# Side-chain swaps in a minibinder against MsrA

The target is peptide methionine sulfoxide reductase MsrA.

Target sequence: MNPSQSPSHTPDSRRREVATLGGGCFWCTEAVFNEICGVETVVSGYSGGELANPTYQQVSTGTTGHAEVVQITFNPDQISFRELLDVFFATHDPTTRNRQGADVGPQYRSIILYHTLDQKETAEAVITELNTANLWSAPIVTEVEPFQVFYPAEAYHHDYFKRNPRQPYCQLVIAPKIAKVRKKQGVKLKAV

Starting binder sequence: MKKLSELEFTEEDFEILRKALSEEEKLFFAKMSGDPSYTAEDLPEPIIEKLRKTGLYESLKRR

In silico complex, binder last:
Amino acid sequence: MNPSQSPSHTPDSRRREVATLGGGCFWCTEAVFNEICGVETVVSGYSGGELANPTYQQVSTGTTGHAEVVQITFNPDQISFRELLDVFFATHDPTTRNRQGADVGPQYRSIILYHTLDQKETAEAVITELNTANLWSAPIVTEVEPFQVFYPAEAYHHDYFKRNPRQPYCQLVIAPKIAKVRKKQGVKLKAV
Amino acid sequence: MKKLSELEFTEEDFEILRKALSEEEKLFFAKMSGDPSYTAEDLPEPIIEKLRKTGLYESLKRR
């Protein structure tokens, strides 16, 4: 065994990496990332604030410091963290501080909570590249902060899109976003 | 009158909503419909007026 080598080169190919991302309402973000090959689980929750074990109602006040996030477990040999960030930035507006469209409040902020220094460096590089490309009319304001703690959302919120297809939010907001993701090239999608 | 969150919406209802409401109004409607505290009468008057023109507002009140 070579003690100077990273365990990321293990031969069993069942490598797992975790990402924690906030890009507005987590029902949307959850549904988007569940479409992606190489993504094993997507768990909606709260992170980035100080209140322990917050409820949805508490976070919705905008006073806890928490963002709505998803925690993604993925196989980095099937989809890279950079490829996840390509989807992330393509599926929300990263230029509005403490809001996502009409969702106003710090719980809806664009945020990357990095789990490793490699994730931090990748996030910073992607943001620099996107700002240089001038894809938006304003600079990216996505926060890049160290991950500390993740609080899973209440069970009612998990797999919300799949369990509630007739709810207006699912049909009016989520389904159009999924349709846009499925038209995006360069990312492998799970079968419908 | 039932709460918005208790209503069953049909595909025809969603076609009406998509055509009648702006993107911001659709998001507002969607968020209210997930909250058990609201009925159709609690919708903002601009949304009510648009839905009344389509007949959907009165339909929602009857369900």

All structures and binding outcomes here are computational predictions, and none comes from an assay.

## Binder helix 1 at Phe14

The predicted outcome of p.Phe14Val is a large loss of binding to the target. In the starting design, our template for now, binder Phe14 lies against target Arg166, Gln167, Pro168, Gln171 and Leu172. Valine is short and branches close to the backbone, so it probably cannot span that patch. The variant has no reliably modelled complex in which to check this.

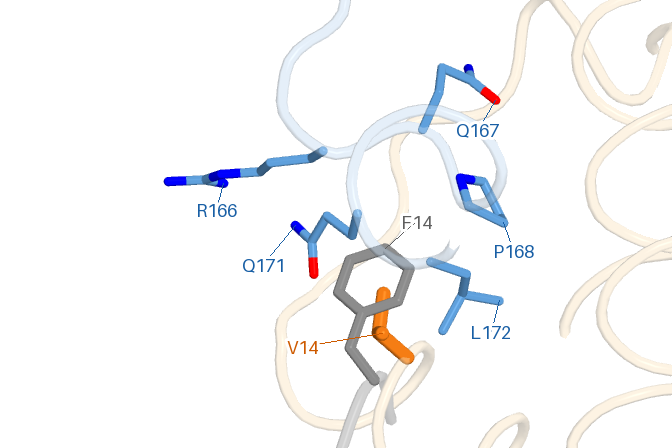
The p.Phe14Val swap, with the old side chain in gray, the new one in orange, and target Arg166, Gln167, Pro168, Gln171 and Leu172 in blue. Only one of the repeated predictions is pictured each time, with dashes for its possible hydrogen bonds; only those that persist from model to model count as bonds in the text.

The thing to know about p.Phe14Leu is that it weakens the predicted interaction, though less severely than valine does. Its docking is also uncertain. Leucine's longer reach may recover some of the nonpolar surface the ring supplies.

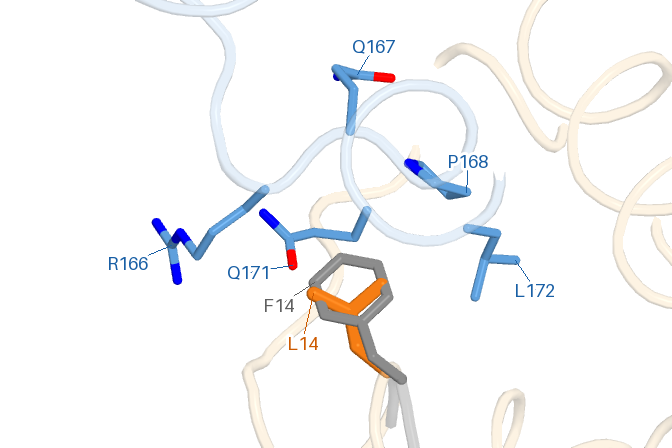
The p.Phe14Leu swap beside target Arg166, Gln167, Pro168, Gln171 and Leu172.

Per the model, binding after p.Phe14His moves sharply downward relative to the template, and no dependable bound arrangement emerges. Histidine keeps a flat ring but is smaller and more polar, which suggests that this patch needs hydrophobic surface as well as shape.

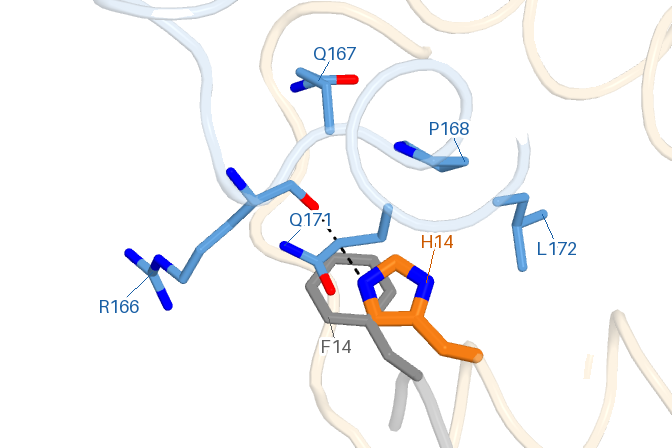
The p.Phe14His swap beside target Arg166, Gln167, Pro168, Gln171 and Leu172.

## Around target Pro168

The computed outcome of p.Phe29Gln is a large loss of binding. Phe29, on binder helix 2, rests against target Pro168, and aromatic rings generally pair well with proline. A flexible, polar amide is probably a poor substitute, although the variant cannot be placed on the target with confidence.

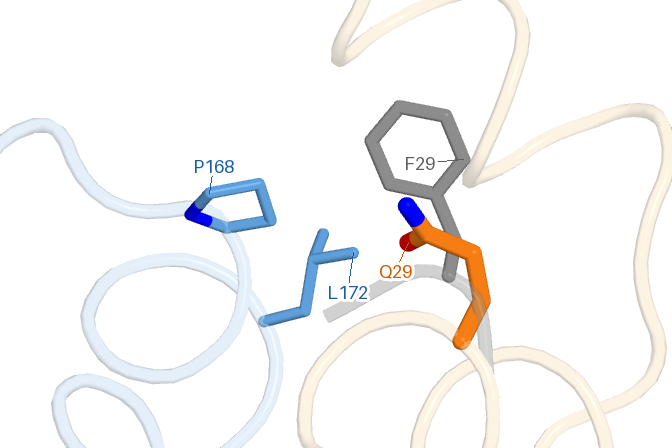
The p.Phe29Gln swap with target Pro168 and Leu172.

The point about p.Phe9Leu is that it weakens the modelled interaction. Phe9 sits in a binder loop, touching target Pro168 and making a backbone hydrogen bond to target Arg166. Leucine could in principle keep a backbone bond, so poorer packing is the likelier cause, but its contacts cannot be reliably assigned.

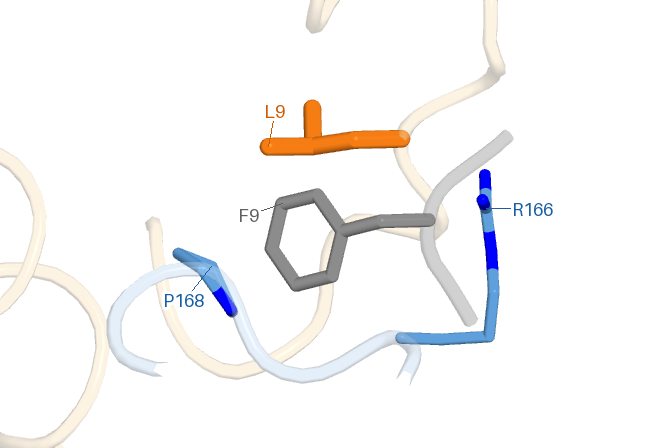
The p.Phe9Leu swap with target Arg166 and Pro168.

## Binder helix 2 at target Ala102

Predicted binding after p.Leu27Ser moves strongly upward. Binder Leu27 makes nonpolar contact with target Ala102 and Val173, whereas serine hydrogen-bonds to the backbone of Ala102. Elsewhere, binder Phe29 loses contact with target Pro168. Loops often leave backbone groups available for bonding, so a small hydroxyl side chain may suit this target loop better than a bulky hydrocarbon. This variant becomes the template.

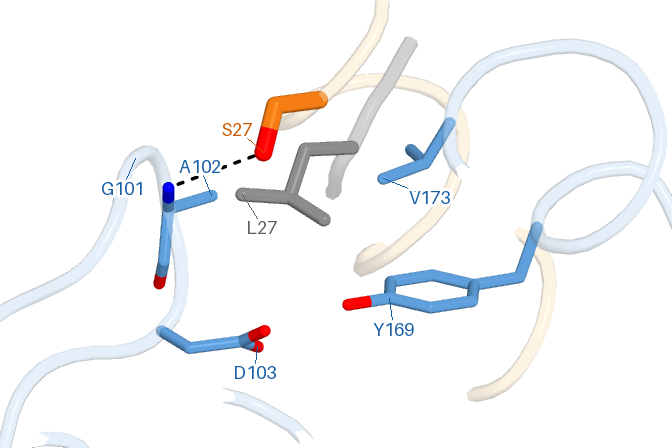
The p.Leu27Ser swap with target Gly101, Ala102, Asp103, Tyr169 and Val173.

## The target surface from Arg166 to Leu172

The outcome of p.Phe14Thr is a large predicted loss of binding. In the new template, binder Phe14 covers target Arg166, Pro168, Gln171 and Leu172. Threonine combines valine's short, branched shape with a polar hydroxyl, and both features probably count against it. No trustworthy complex is obtained.

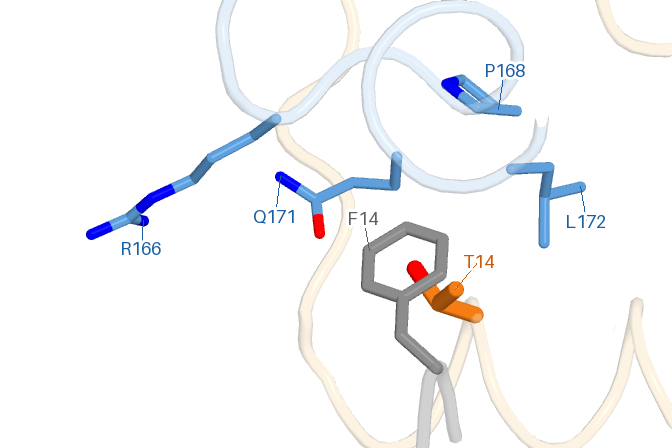
The p.Phe14Thr swap with target Arg166, Pro168, Gln171 and Leu172.

The thing to know about p.Ser33Leu is that it is expected to weaken the interaction. Either side chain at this helix 2 position touches target Pro168, but with leucine present, binder Phe9 no longer does. The larger residue gains no new partner and may simply crowd out a neighbor.

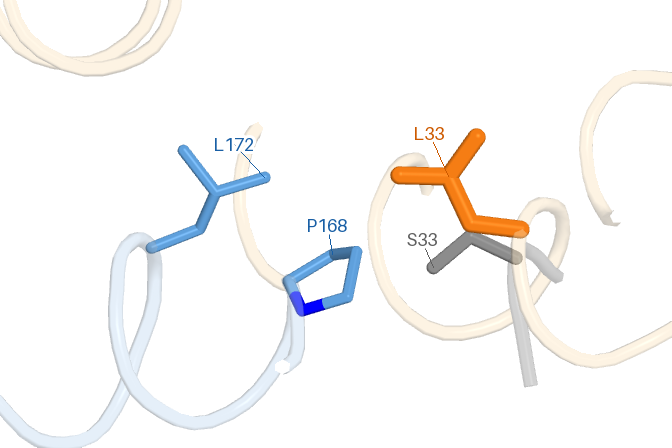
The p.Ser33Leu swap with target Pro168 and Leu172.

Per the model, binding after p.Phe14Leu, now on the Ser27 template, moves downward. Leucine keeps the contacts with target Arg166, Pro168 and Gln171 but misses Leu172. Binder Phe29 also shifts from target Leu172 to Pro168, and binder Ser27 loses its hydrogen bond to target Ala102. Trimming this helix 1 side chain seems to alter how helix 2 sits.

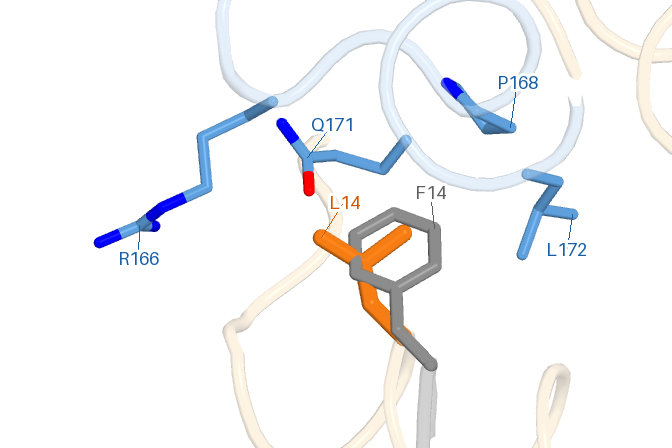
The p.Phe14Leu swap with target Arg166, Pro168, Gln171 and Leu172.

The modelled outcome of p.Ala30Leu is a large loss of binding. Binder Ala30 sets its methyl group against target Tyr169, and the leucine variant finds no convincing placement. A plausible reading is that helix 2 comes too close to the target here to fit a bulky side chain.

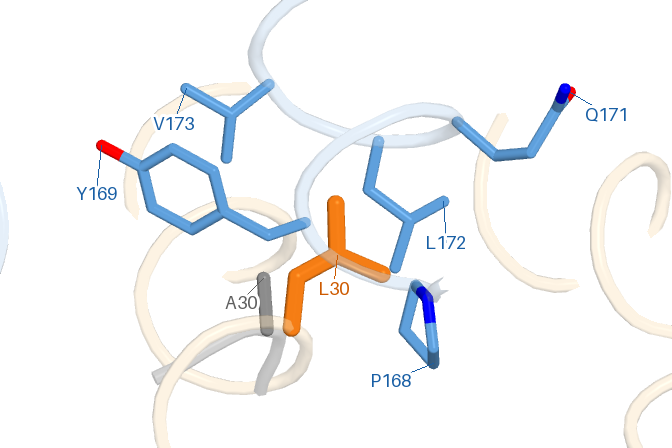
The p.Ala30Leu variant laid onto the template's pose, with target Pro168, Tyr169, Gln171, Leu172 and Val173.

What matters about p.Phe29Ile is that it greatly weakens the predicted interaction. In this template, binder Phe29 leans on target Leu172, while the variant's binding mode is unresolved. Since nonpolar isoleucine and polar glutamine both fare badly, the position probably depends on the ring's size and flat shape.

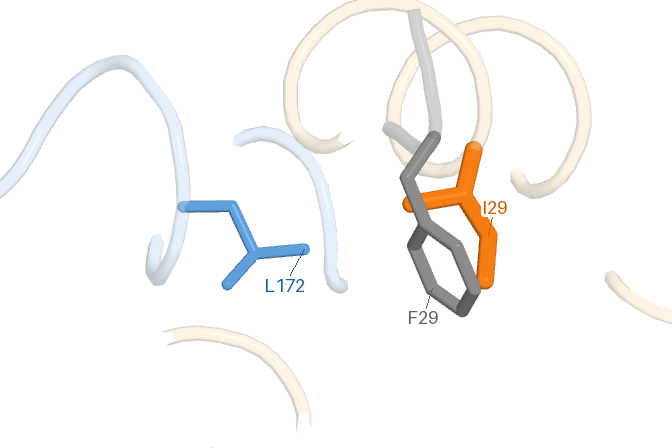
The p.Phe29Ile swap with target Leu172.

## Binder position 28

Computed binding after p.Phe28Val moves upward relative to the template. Binder Phe28 presses against target Ala102, which valine only grazes, and the salt bridge from binder Glu11 to target Arg166 disappears. These contact changes do not explain the gain. Val28 is carried forward with Ser27 in the new template.

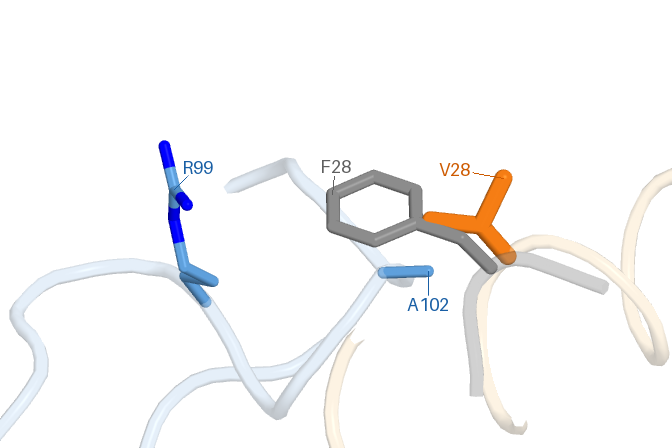
The p.Phe28Val swap with target Arg99 and Ala102.

## Binder helix 2 near target Trp27

The predicted outcome of p.Gly34Leu is a large gain in binding. Binder Gly34 has no consistent contact with the target, whereas leucine reaches target Trp27, Gln167 and Tyr169. Binder Ser33 also gains hydrogen bonding to target Gln167, including through the backbone, and binder Lys31 settles against target Asp103. Leucine probably fills vacant space beside the aromatic rings, and replacing glycine may also steady the helix. Leu34 joins the template.

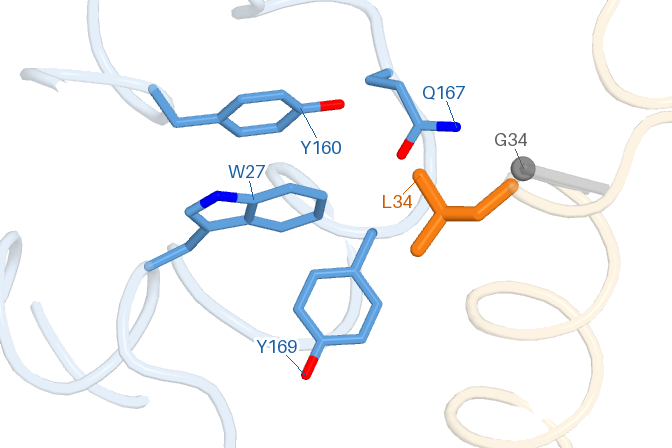
The p.Gly34Leu swap with target Trp27, Tyr160, Gln167 and Tyr169.

The thing to know about p.Leu34Met is that it weakens the computed interaction. Methionine still meets target Trp27 and Tyr169 but loses Gln167, and binder Ser33 loses its backbone hydrogen bond to that glutamine. Binder Phe29 regains target Leu172 without making up the difference. The flexible, unbranched chain may fill the site less snugly than leucine.

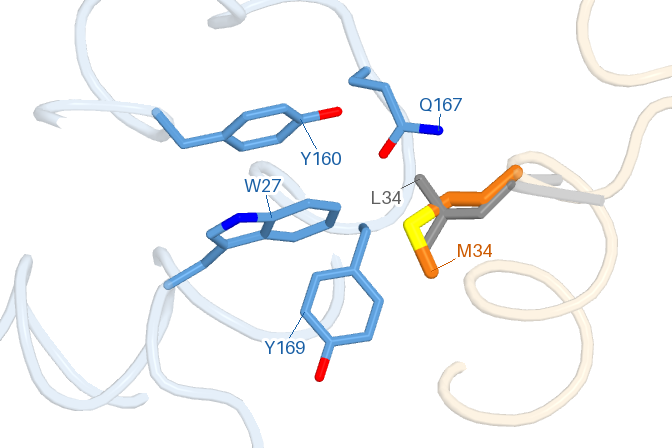
The p.Leu34Met swap with target Trp27, Tyr160, Gln167 and Tyr169.

Per the model, binding after p.Leu34Asn moves downward. Asparagine touches target Trp27 and hydrogen-bonds to Gln167, but gives up Tyr169. Binder Lys31 loses its packing against target Asp103 and its hydrogen bond to target Tyr108. As with methionine, binder Ser33 loses its backbone bond while binder Phe29 returns to target Leu172. The new polar contact apparently cannot replace leucine's nonpolar fit.

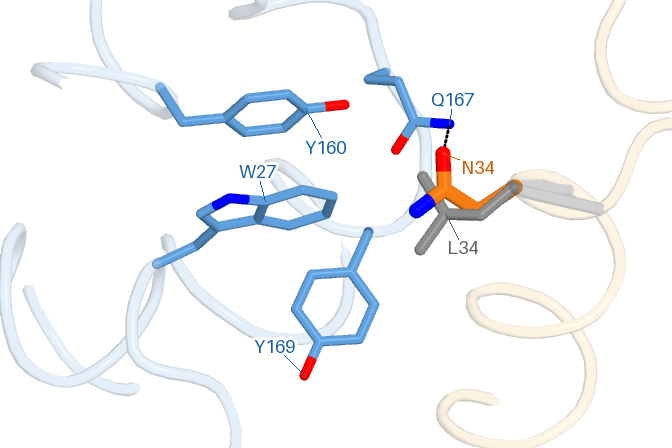
The p.Leu34Asn swap with target Trp27, Tyr160, Gln167 and Tyr169.

## The whole interface

The best design of the series carries p.Leu27Ser, p.Phe28Val and p.Gly34Leu. It is predicted to bind far better than the start, and its interface is modelled with confidence.

Final binder sequence: MKKLSELEFTEEDFEILRKALSEEEKSVFAKMSLDPSYTAEDLPEPIIEKLRKTGLYESLKRR

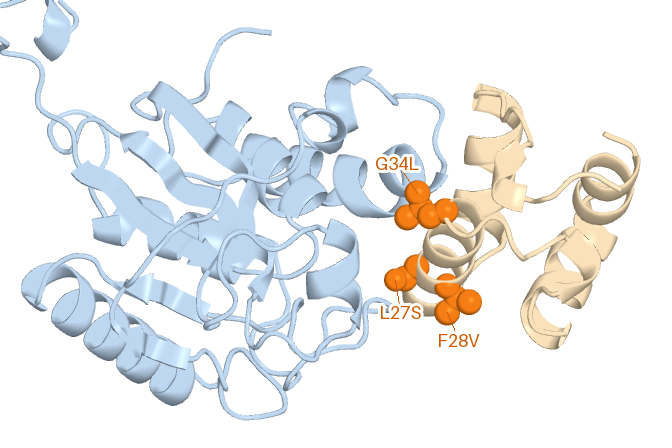
The final complex, with the target in pale blue, the binder in pale orange and the side chains that differ from the start as orange spheres.

The predictions favor a closely fitted hydrophobic face over target Pro168, Tyr169 and Leu172. On the binder, that means phenylalanine at 9, 14 and 29, a small alanine at 30, and leucine at 34 reaching target Trp27, with Leu17 and Lys26 lying against target Leu172.

Polar contacts complete the modelled interface: binder Arg18 bonds to target Gln171, binder Ser33 to target Gln167, and binder Lys31 to target Tyr108 and, by a salt bridge, Asp103. Near target Ala102, the predictions prefer the smaller serine at 27 and valine at 28, although the Ser27 hydrogen bond is not among the final design's contacts.

The changes predicted to cost binding, and so the ones to avoid, are trading the phenyl rings at 9, 14 or 29 for smaller or more polar groups, adding bulk at 30 or 33, and putting glycine, methionine or asparagine at 34 in place of leucine.